# A helical minibinder against a Sophophora single domain-containing protein

The starting design is a helical minibinder of 77 residues, modelled against a single domain-containing protein from Sophophora.

Target: MHFAGILLVLSALFLAGTEADSMQAVFSDPEHPGKCVIDGLILSDGQWIRHPKMCALLWCGRNSIGGIHICGKVSPPPGSRFGEYTDPKADYPACCRREIIE

Starting design: DNVMLTISQVDQYFHLFKKTKAKSAREFFVRGIAEILKKMLADPKSRKIAEKMIRFLIKNAFSKDESELFLKVLRSQ

Co-folded model of the target and the binder:
């Protein structure tokens, strides 16, 4: 068993785990049958809204199943890094845009 | 459903592409967009969206050299 192979496998599993960029769950609430209650927000089946405080897209489907999408992960060009968000109050996905610092 | 995540990735890279003048950085973004769109083409849920984005980018956004690079990456593997 070689250490480099173990690191490669762990790196792949870590990248797969970064799919925490989105989640799906049952968001049922007896006070709002057939709707999703996500972070205090009430969504109807078929509704999509931008979260009021963070750059995220909320959605609700059938049976109170809904989800949250945060910004998809991208890499900066070699030799650079990401800076501040360009327009954090914009609608999703434009609120995900970041500046590049070279 | 990962369609929204991939759309956000394309949007992030295309926004940066539009703001940069350095050829090597532009090519990095062209490659990145192509890799993301290749994944979207493979998924029936996002294929039509990807096809529309591809046509738009070639027609309106990429130079001839950038379009050649873009198509090369899309067709790879």
């Amino acid at each position: 068993m070689h250490f480099a192979g173990i690191l490669l496998v762990l790196s792949a599993l870590f990248l797969a785990g970064t799919e925490a960029d989105s989640m799906q769950a049952v968001f049922s609430d007896p006070e709002h049958p057939g709707k999703c209650v996500i972070d205090g927000l009430i969504l109807s089946d078929g509704q999509w809204i931008r979260h009021p405080k963070m750059c995220a897209l909320l959605w609700c489907g059938r049976n109170s199943i809904g989800g949250i999408h945060i910004c998809g992960k991208v890499s900066p060009p070699p030799g650079s890094r990401f800076g501040e968000y360009t327009d954090p109050k914009a609608d999703y996905p434009a609120c995900c845009r970041r500046e590049i610092i070279e | 459903d990962n369609v929204m995540l991939t759309i956000s990735q394309v949007d992030q890279y295309f926004h940066l592409f539009k703001k940069t003048k350095a050829k090597s950085a532009r090519e990095f973004f062209v490659r990145g967009i192509a890799e993301i769109l290749k994944k979207m083409l493979a998924d029936p849920k996002s294929r039509k969206i990807a096809e529309k984005m591809i046509r738009f980018l070639i027609k309106n956004a990429f130079s001839k050299d950038e379009s050649e690079l873009f198509l090369k990456v899309l067709r790879s593997q």

The binder's first helix supplies most of the interface. At one end, its Met4 rests among target Trp48, Leu57, His69 and Tyr92. In the middle, its Ser8, Gln9, Gln12 and Tyr13 form hydrogen bonds with the target backbone between Gly72 and Ser75. Binder Asp11 and Lys19 make salt bridges with target Arg97 and Glu99, respectively, while the second helix lays Phe28 and Phe29 against a run of target prolines.

The structures and binding effects described here are computed predictions, and experiments might show something different. Each mutant is made from, and compared with, the best design so far, called the template.

## The central helix and the proline run

Per the model, Ser8Phe/Phe28Gln probably impairs recognition of the target severely. In the template, Ser8 hydrogen-bonds to the backbone of target Gly72 beside Tyr92, and binder Phe28 covers target Ser75 through Pro78. The mutant has no reliable modelled pose, so its contacts are unknown. Crowding at position 8 and loss of the ring over the prolines are both plausible causes.

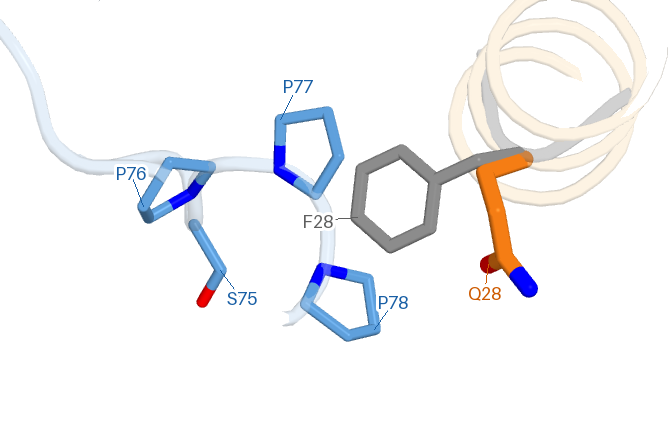
Phe28Gln laid onto the template pose by target Ser75, Pro76, Pro77 and Pro78, with the old side chain gray, the new one orange and target residues blue. These views use one predicted model apiece and draw its polar contacts as dashes; the text follows the consensus of the predictions, so the two can differ.

The Asp11Asn mutant's predicted binding falls far short of the template's. Binder Asp11 lies against target Pro93 and pairs with Arg97, whereas the mutant cannot be placed with confidence. Asparagine keeps nearly the same shape but has no charge, which suggests that the salt bridge matters.

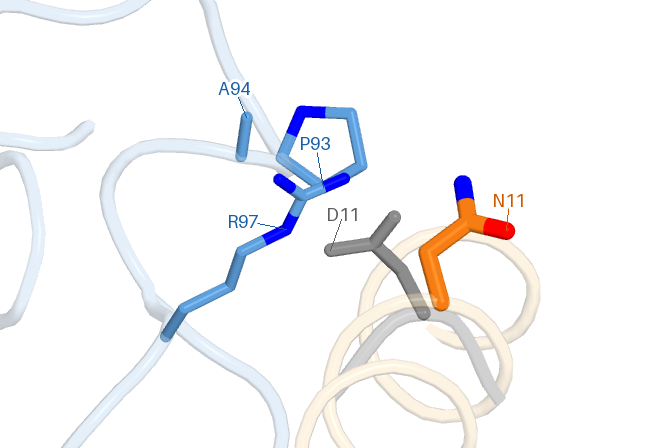
Asp11Asn overlaid on the template pose, with target Pro93, Ala94 and Arg97.

Binding after Ser8Trp/Leu16Val is expected to be far worse than that of the template. A bulky indole replaces the serine at target Gly72, and valine shortens the side chain that reaches target Ile100. No dependable pose emerges, and either mutation could be responsible.

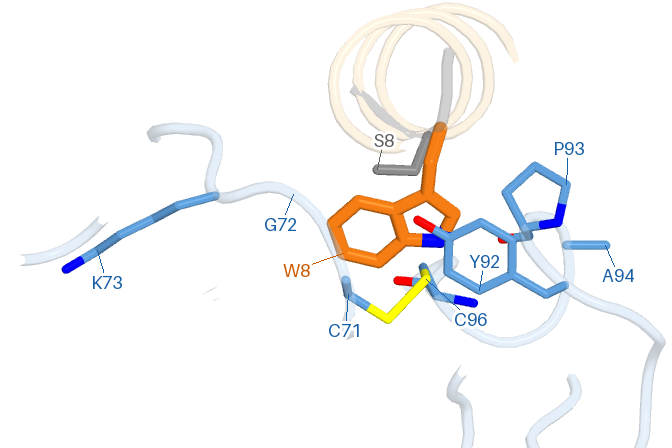
Ser8Trp on the template pose, near target Gly72, Tyr92, Pro93 and Cys96.

The model indicates that Tyr13His probably weakens recognition greatly. Binder Tyr13 leans on target Val74 and hydrogen-bonds to the backbone of Ser75. The mutant's placement is uncertain, but the shorter histidine may be unable to serve both contacts.

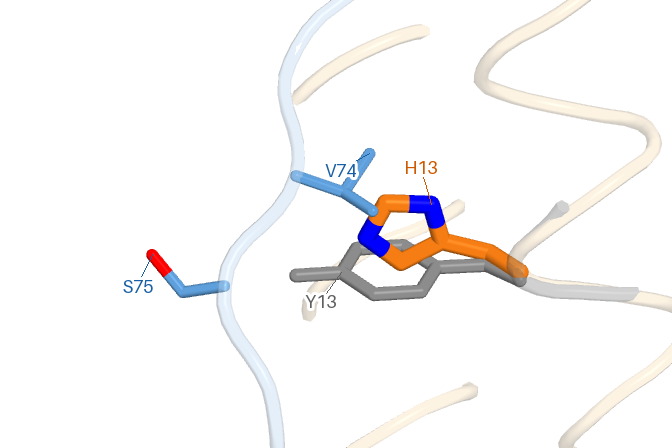
Tyr13His superimposed on the template pose beside target Val74 and Ser75.

In computed binding, the Asp11His mutant underperforms the template by a wide margin. A larger, mostly neutral ring replaces the carboxylate facing target Arg97, and no trustworthy complex results. As with asparagine, the missing negative charge is a likely cause.

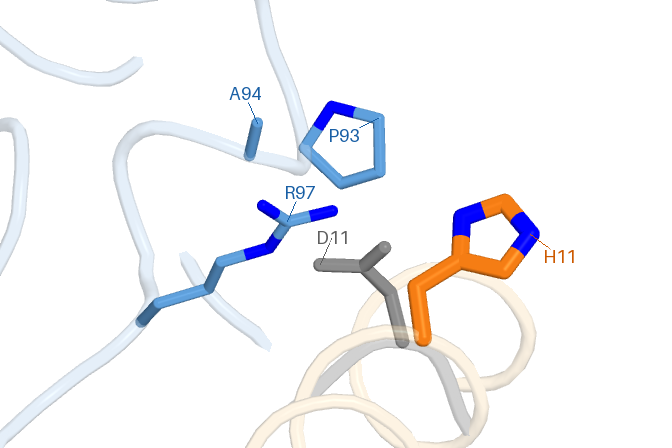
Asp11His in the template pose, next to target Pro93, Ala94 and Arg97.

Predicted binding after Gln9Arg/Asp11Tyr is much poorer than the template's. Binder Gln9 ordinarily fits against target Gly72 and Val74 and bonds to the backbone of Lys73. The mutant, whose pose is unresolved, adds a positive charge and removes a negative one near target Lys73 and Arg97. This may be electrostatically unfavorable, though the two mutations cannot be weighed separately.

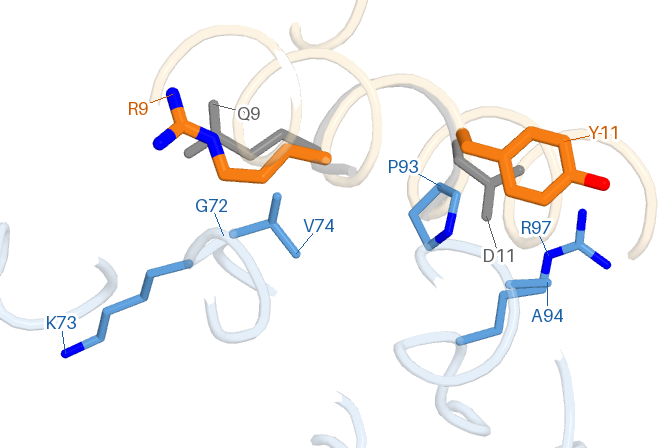
Gln9Arg/Asp11Tyr laid onto the template pose, with target Gly72 to Val74, Pro93 and Arg97.

## The flanks and core of the first helix

According to the model, Leu5Glu/His15Phe probably impairs recognition severely. In the template, Leu5 touches target Asp21, Ser22 and Gly72, and binder His15 lies along target Arg97. One site gains a charge while the other loses its hydrogen-bonding groups. Without a credible pose, the contacts cannot show which matters.

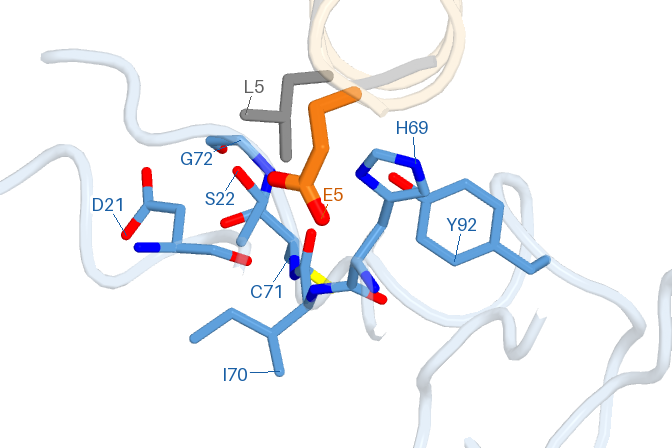
Leu5Glu overlaid on the template pose among target Asp21, Ser22, His69 to Gly72 and Tyr92.

The Lys19Arg mutant's modelled binding lags far behind the template's. Binder Lys19 forms a salt bridge with target Glu99, and although arginine retains the charge, the mutant has no well-defined placement. The broader guanidinium group may fit poorly, but the contacts do not explain so large a loss.

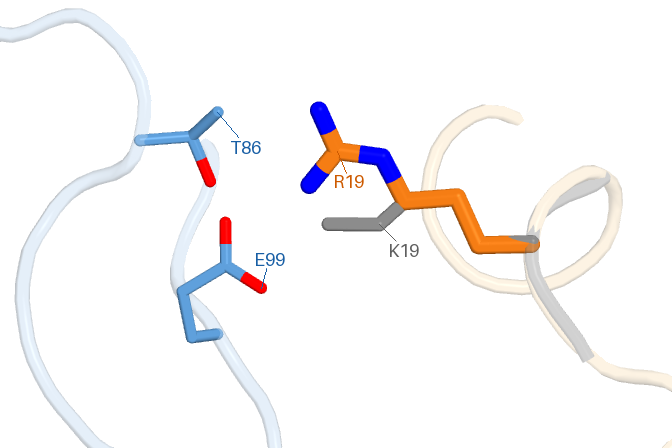
Lys19Arg on the template pose, with target Thr86 and Glu99.

Binding after Ser8Ile/Phe28Tyr is predicted to be far weaker than the template's. Isoleucine lacks the hydroxyl that serine offers to target Gly72, while tyrosine adds one to the ring covering the target prolines. The new contacts cannot be established, so this pair does not show whether Tyr28 alone would be tolerated.

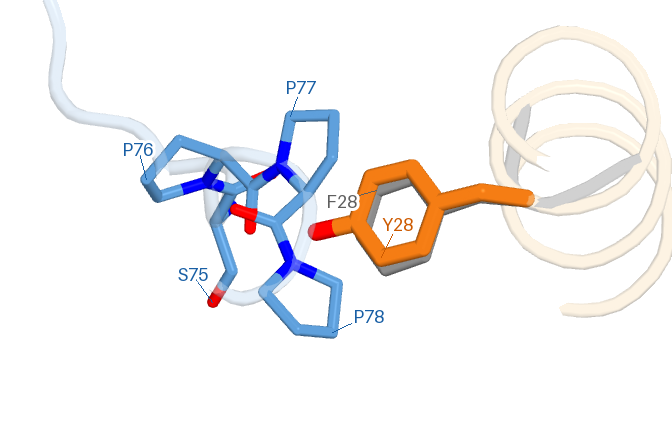
Phe28Tyr superimposed on the template pose along target Ser75 to Pro78.

Per the model, Ser8Ile/Gln9Tyr probably causes a large loss of recognition. Both original residues hydrogen-bond to the target backbone, at Gly72 and Lys73, and the mutant yields no convincing pose. Bulkier side chains may keep the helix from approaching this loop. The starting design remains the template.

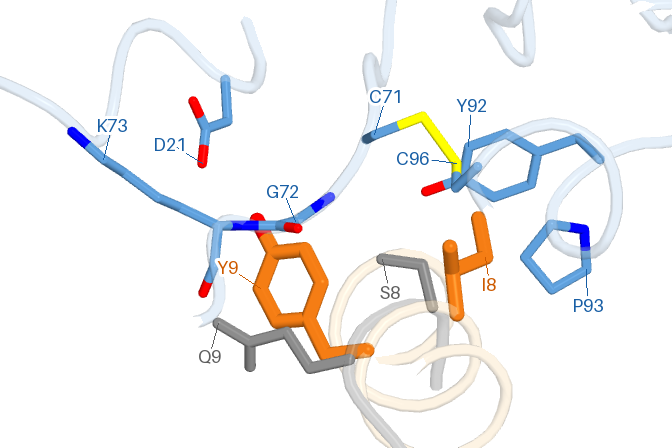
Ser8Ile/Gln9Tyr in the template pose, near target Asp21, Gly72, Lys73 and Tyr92.

## The binder's amino terminus and nonpolar contacts

The Asp1Ser mutant's predicted binding outperforms the template's. Binder Asp1 only grazes target His69, and Ser1 makes no lasting contact with the target, so direct contacts do not explain the gain. An indirect effect of removing the negative charge is possible. Asp1Ser is carried forward in the new template.

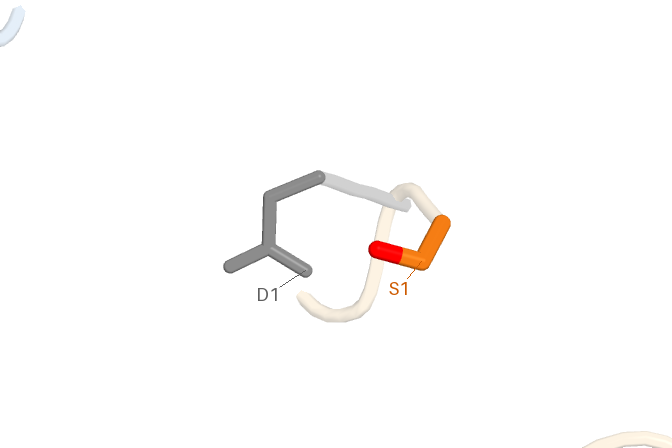
Asp1Ser, with no target residue near enough to be drawn.

Computed binding after Leu5Ala/Gln9Arg is far worse than that of this template. Alanine trims the side chain that meets target Asp21 and Ser22, and arginine replaces the glutamine bonded to the backbone of target Lys73. The mutant cannot be positioned reliably. Its result fits a preference for Gln9, although that residue is not mutated alone.

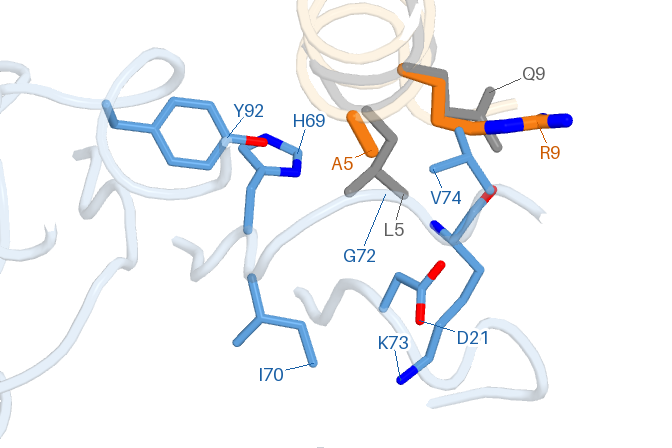
Leu5Ala/Gln9Arg laid onto the template pose, with target Asp21, His69 and Gly72 to Val74.

By the model's estimate, Asn2Tyr/Phe29Ile probably impairs recognition, though less drastically. Binder Asn2 hydrogen-bonds to target Ser22 and touches His69, whereas Tyr2 merely rests against Ser22. Binder Ile29 keeps the contact that Phe29 makes with target Pro77. Elsewhere, binder Leu5 trades target Ser22 for Gly72, and binder Leu16 and Ala25 reach target Phe82 and Pro77, respectively. The added packing apparently fails to offset the lost hydrogen bond or aromatic ring, and neither mutation is kept.

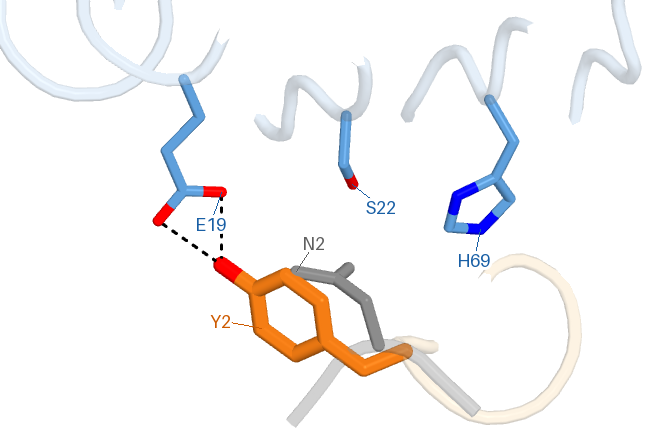
Asn2Tyr beside target Glu19, Ser22 and His69.

The Met4Ile/Phe28Ile mutant is expected to underperform the template greatly in binding. Binder Met4 nestles among target Trp48, Leu57, His69 and Tyr92, and binder Phe28 spans target Pro76 to Pro78. The mutant has no secure pose. Since both sites stay hydrophobic, shape may matter at one or both: branched isoleucine has neither methionine's flexible reach nor phenylalanine's flat face.

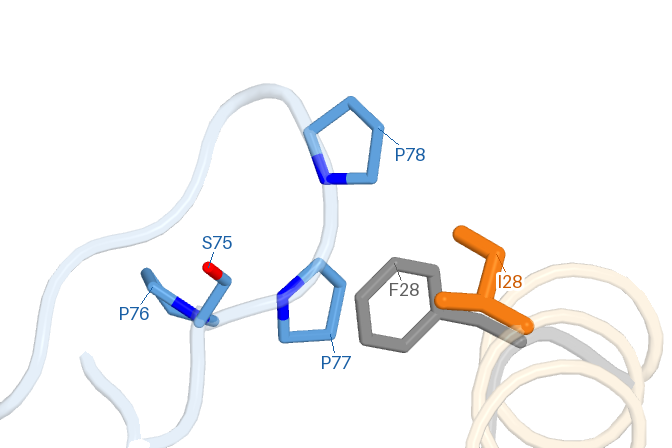
Phe28Ile overlaid on the template pose against target Ser75 to Pro78.

## The target's strand edge and the surface near Thr86

Binding after Leu5Glu/His15Tyr is predicted to be better than that of the template. The pose shifts: where binder Leu5 touches target Asp21 and Ser22, Glu5 lies against target His69 and Ile70 and hydrogen-bonds to the Ile70 backbone. Binder Tyr15 preserves histidine's contact with target Arg97, adds packing against Thr86, and hydrogen-bonds to Thr86 and Glu99.

The contrast with Leu5Glu/His15Phe suggests a role for the tyrosine hydroxyl. That earlier mutant also lacks Asp1Ser, however, so the comparison does not isolate it. Both mutations join the template.

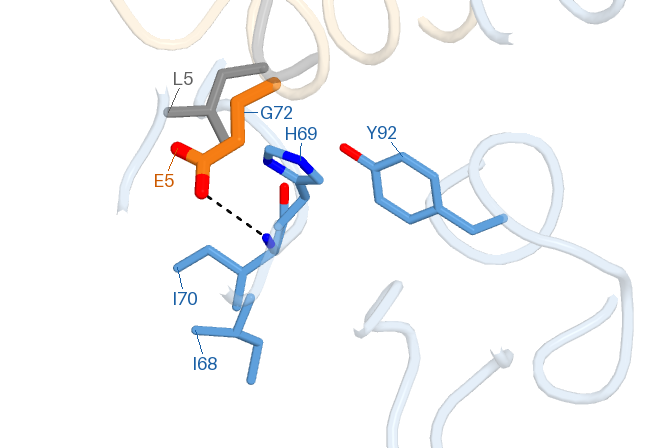
Leu5Glu, with the old binder laid onto the new pose, near target Ile68, His69, Ile70, Gly72 and Tyr92.

In the model, Glu5Lys/Ile49His probably damages recognition severely. Lysine reverses the charge at position 5 and cannot accept a hydrogen bond from the backbone of target Ile70 as glutamate can. Histidine puts a polar ring where Ile49, on the binder's third helix, meets target Leu15. Either could account for the lack of a reliable pose, and the template is unchanged.

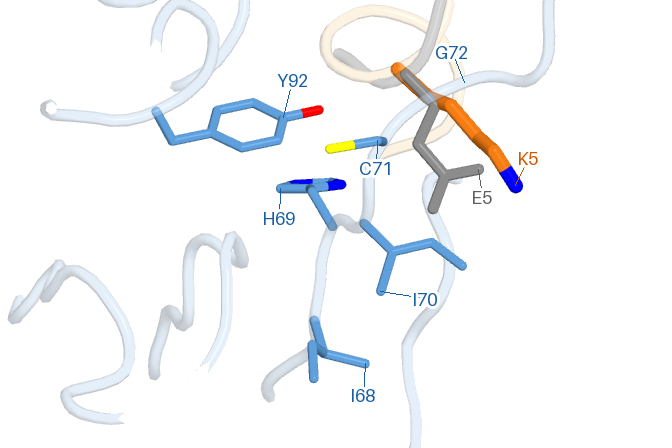
Glu5Lys on the template pose, alongside target Ile68 to Gly72 and Tyr92.

## The target's carboxyl terminus

The Ala22Lys/Ala25Trp mutant's computed binding surpasses the template's. Neither alanine engages the target consistently. Lys22, in a binder loop, now forms a salt bridge with target Glu102, while Trp25, on the second helix, lies against target Pro77, Ser80, Ile100 and Glu102. Binder Tyr15 loses its hydrogen bond to target Glu99. The larger side chains appear to more than compensate by reaching surface that alanine cannot, although their separate contributions are unknown. Both are retained.

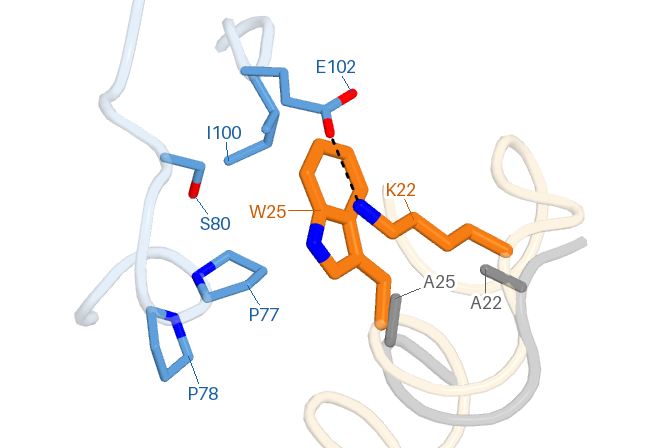
Ala22Lys/Ala25Trp with target Pro77, Pro78, Ser80, Ile100 and Glu102.

## The interface as a whole

The best design overall carries Asp1Ser/Leu5Glu/His15Tyr/Ala22Lys/Ala25Trp. Its predicted binding is far better than that of the starting design, and its interface is modelled with confidence.

Final design: SNVMETISQVDQYFYLFKKTKKKSWREFFVRGIAEILKKMLADPKSRKIAEKMIRFLIKNAFSKDESELFLKVLRSQ

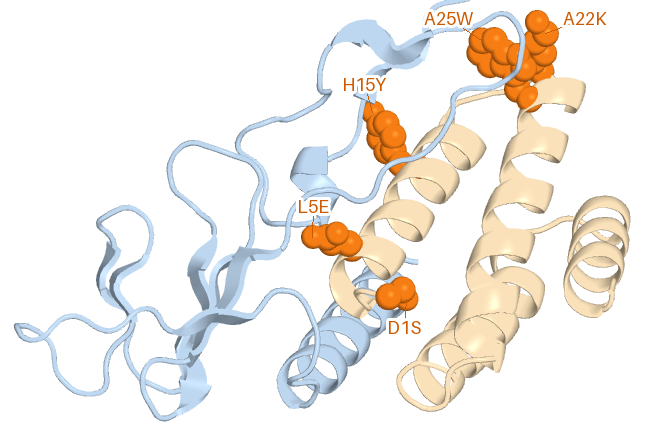
The final complex, with the target pale blue, the binder pale orange and side chains that differ from the start as orange spheres.

The predictions favor a binder whose first helix hydrogen-bonds along the target backbone from Ile70 to Ser75, using Glu5, a small Ser8, the amides of Gln9 and Gln12, and Tyr13. They also favor complementary charges, with binder Asp11 facing target Arg97 and binder Lys19 facing target Glu99. Single mutations support keeping Asp11, Tyr13 and Lys19, and choosing serine over aspartate at position 1. Glu5 with Tyr15, and Lys22 with Trp25, are supported only as pairs.

Around this polar center, the favored binder places a flexible Met4 near target His69, aromatic Trp25, Phe28 and Phe29 over the target prolines, and nonpolar Leu16 and Ile49 against target Ile100 and Leu15, respectively. The predictions argue against neutralizing binder position 11, putting histidine at 13, or treating arginine as equivalent to lysine at 19. With less certainty, because the mutations come in pairs, they also disfavor bulk at positions 8 and 9 and replacement of Met4 or Phe28.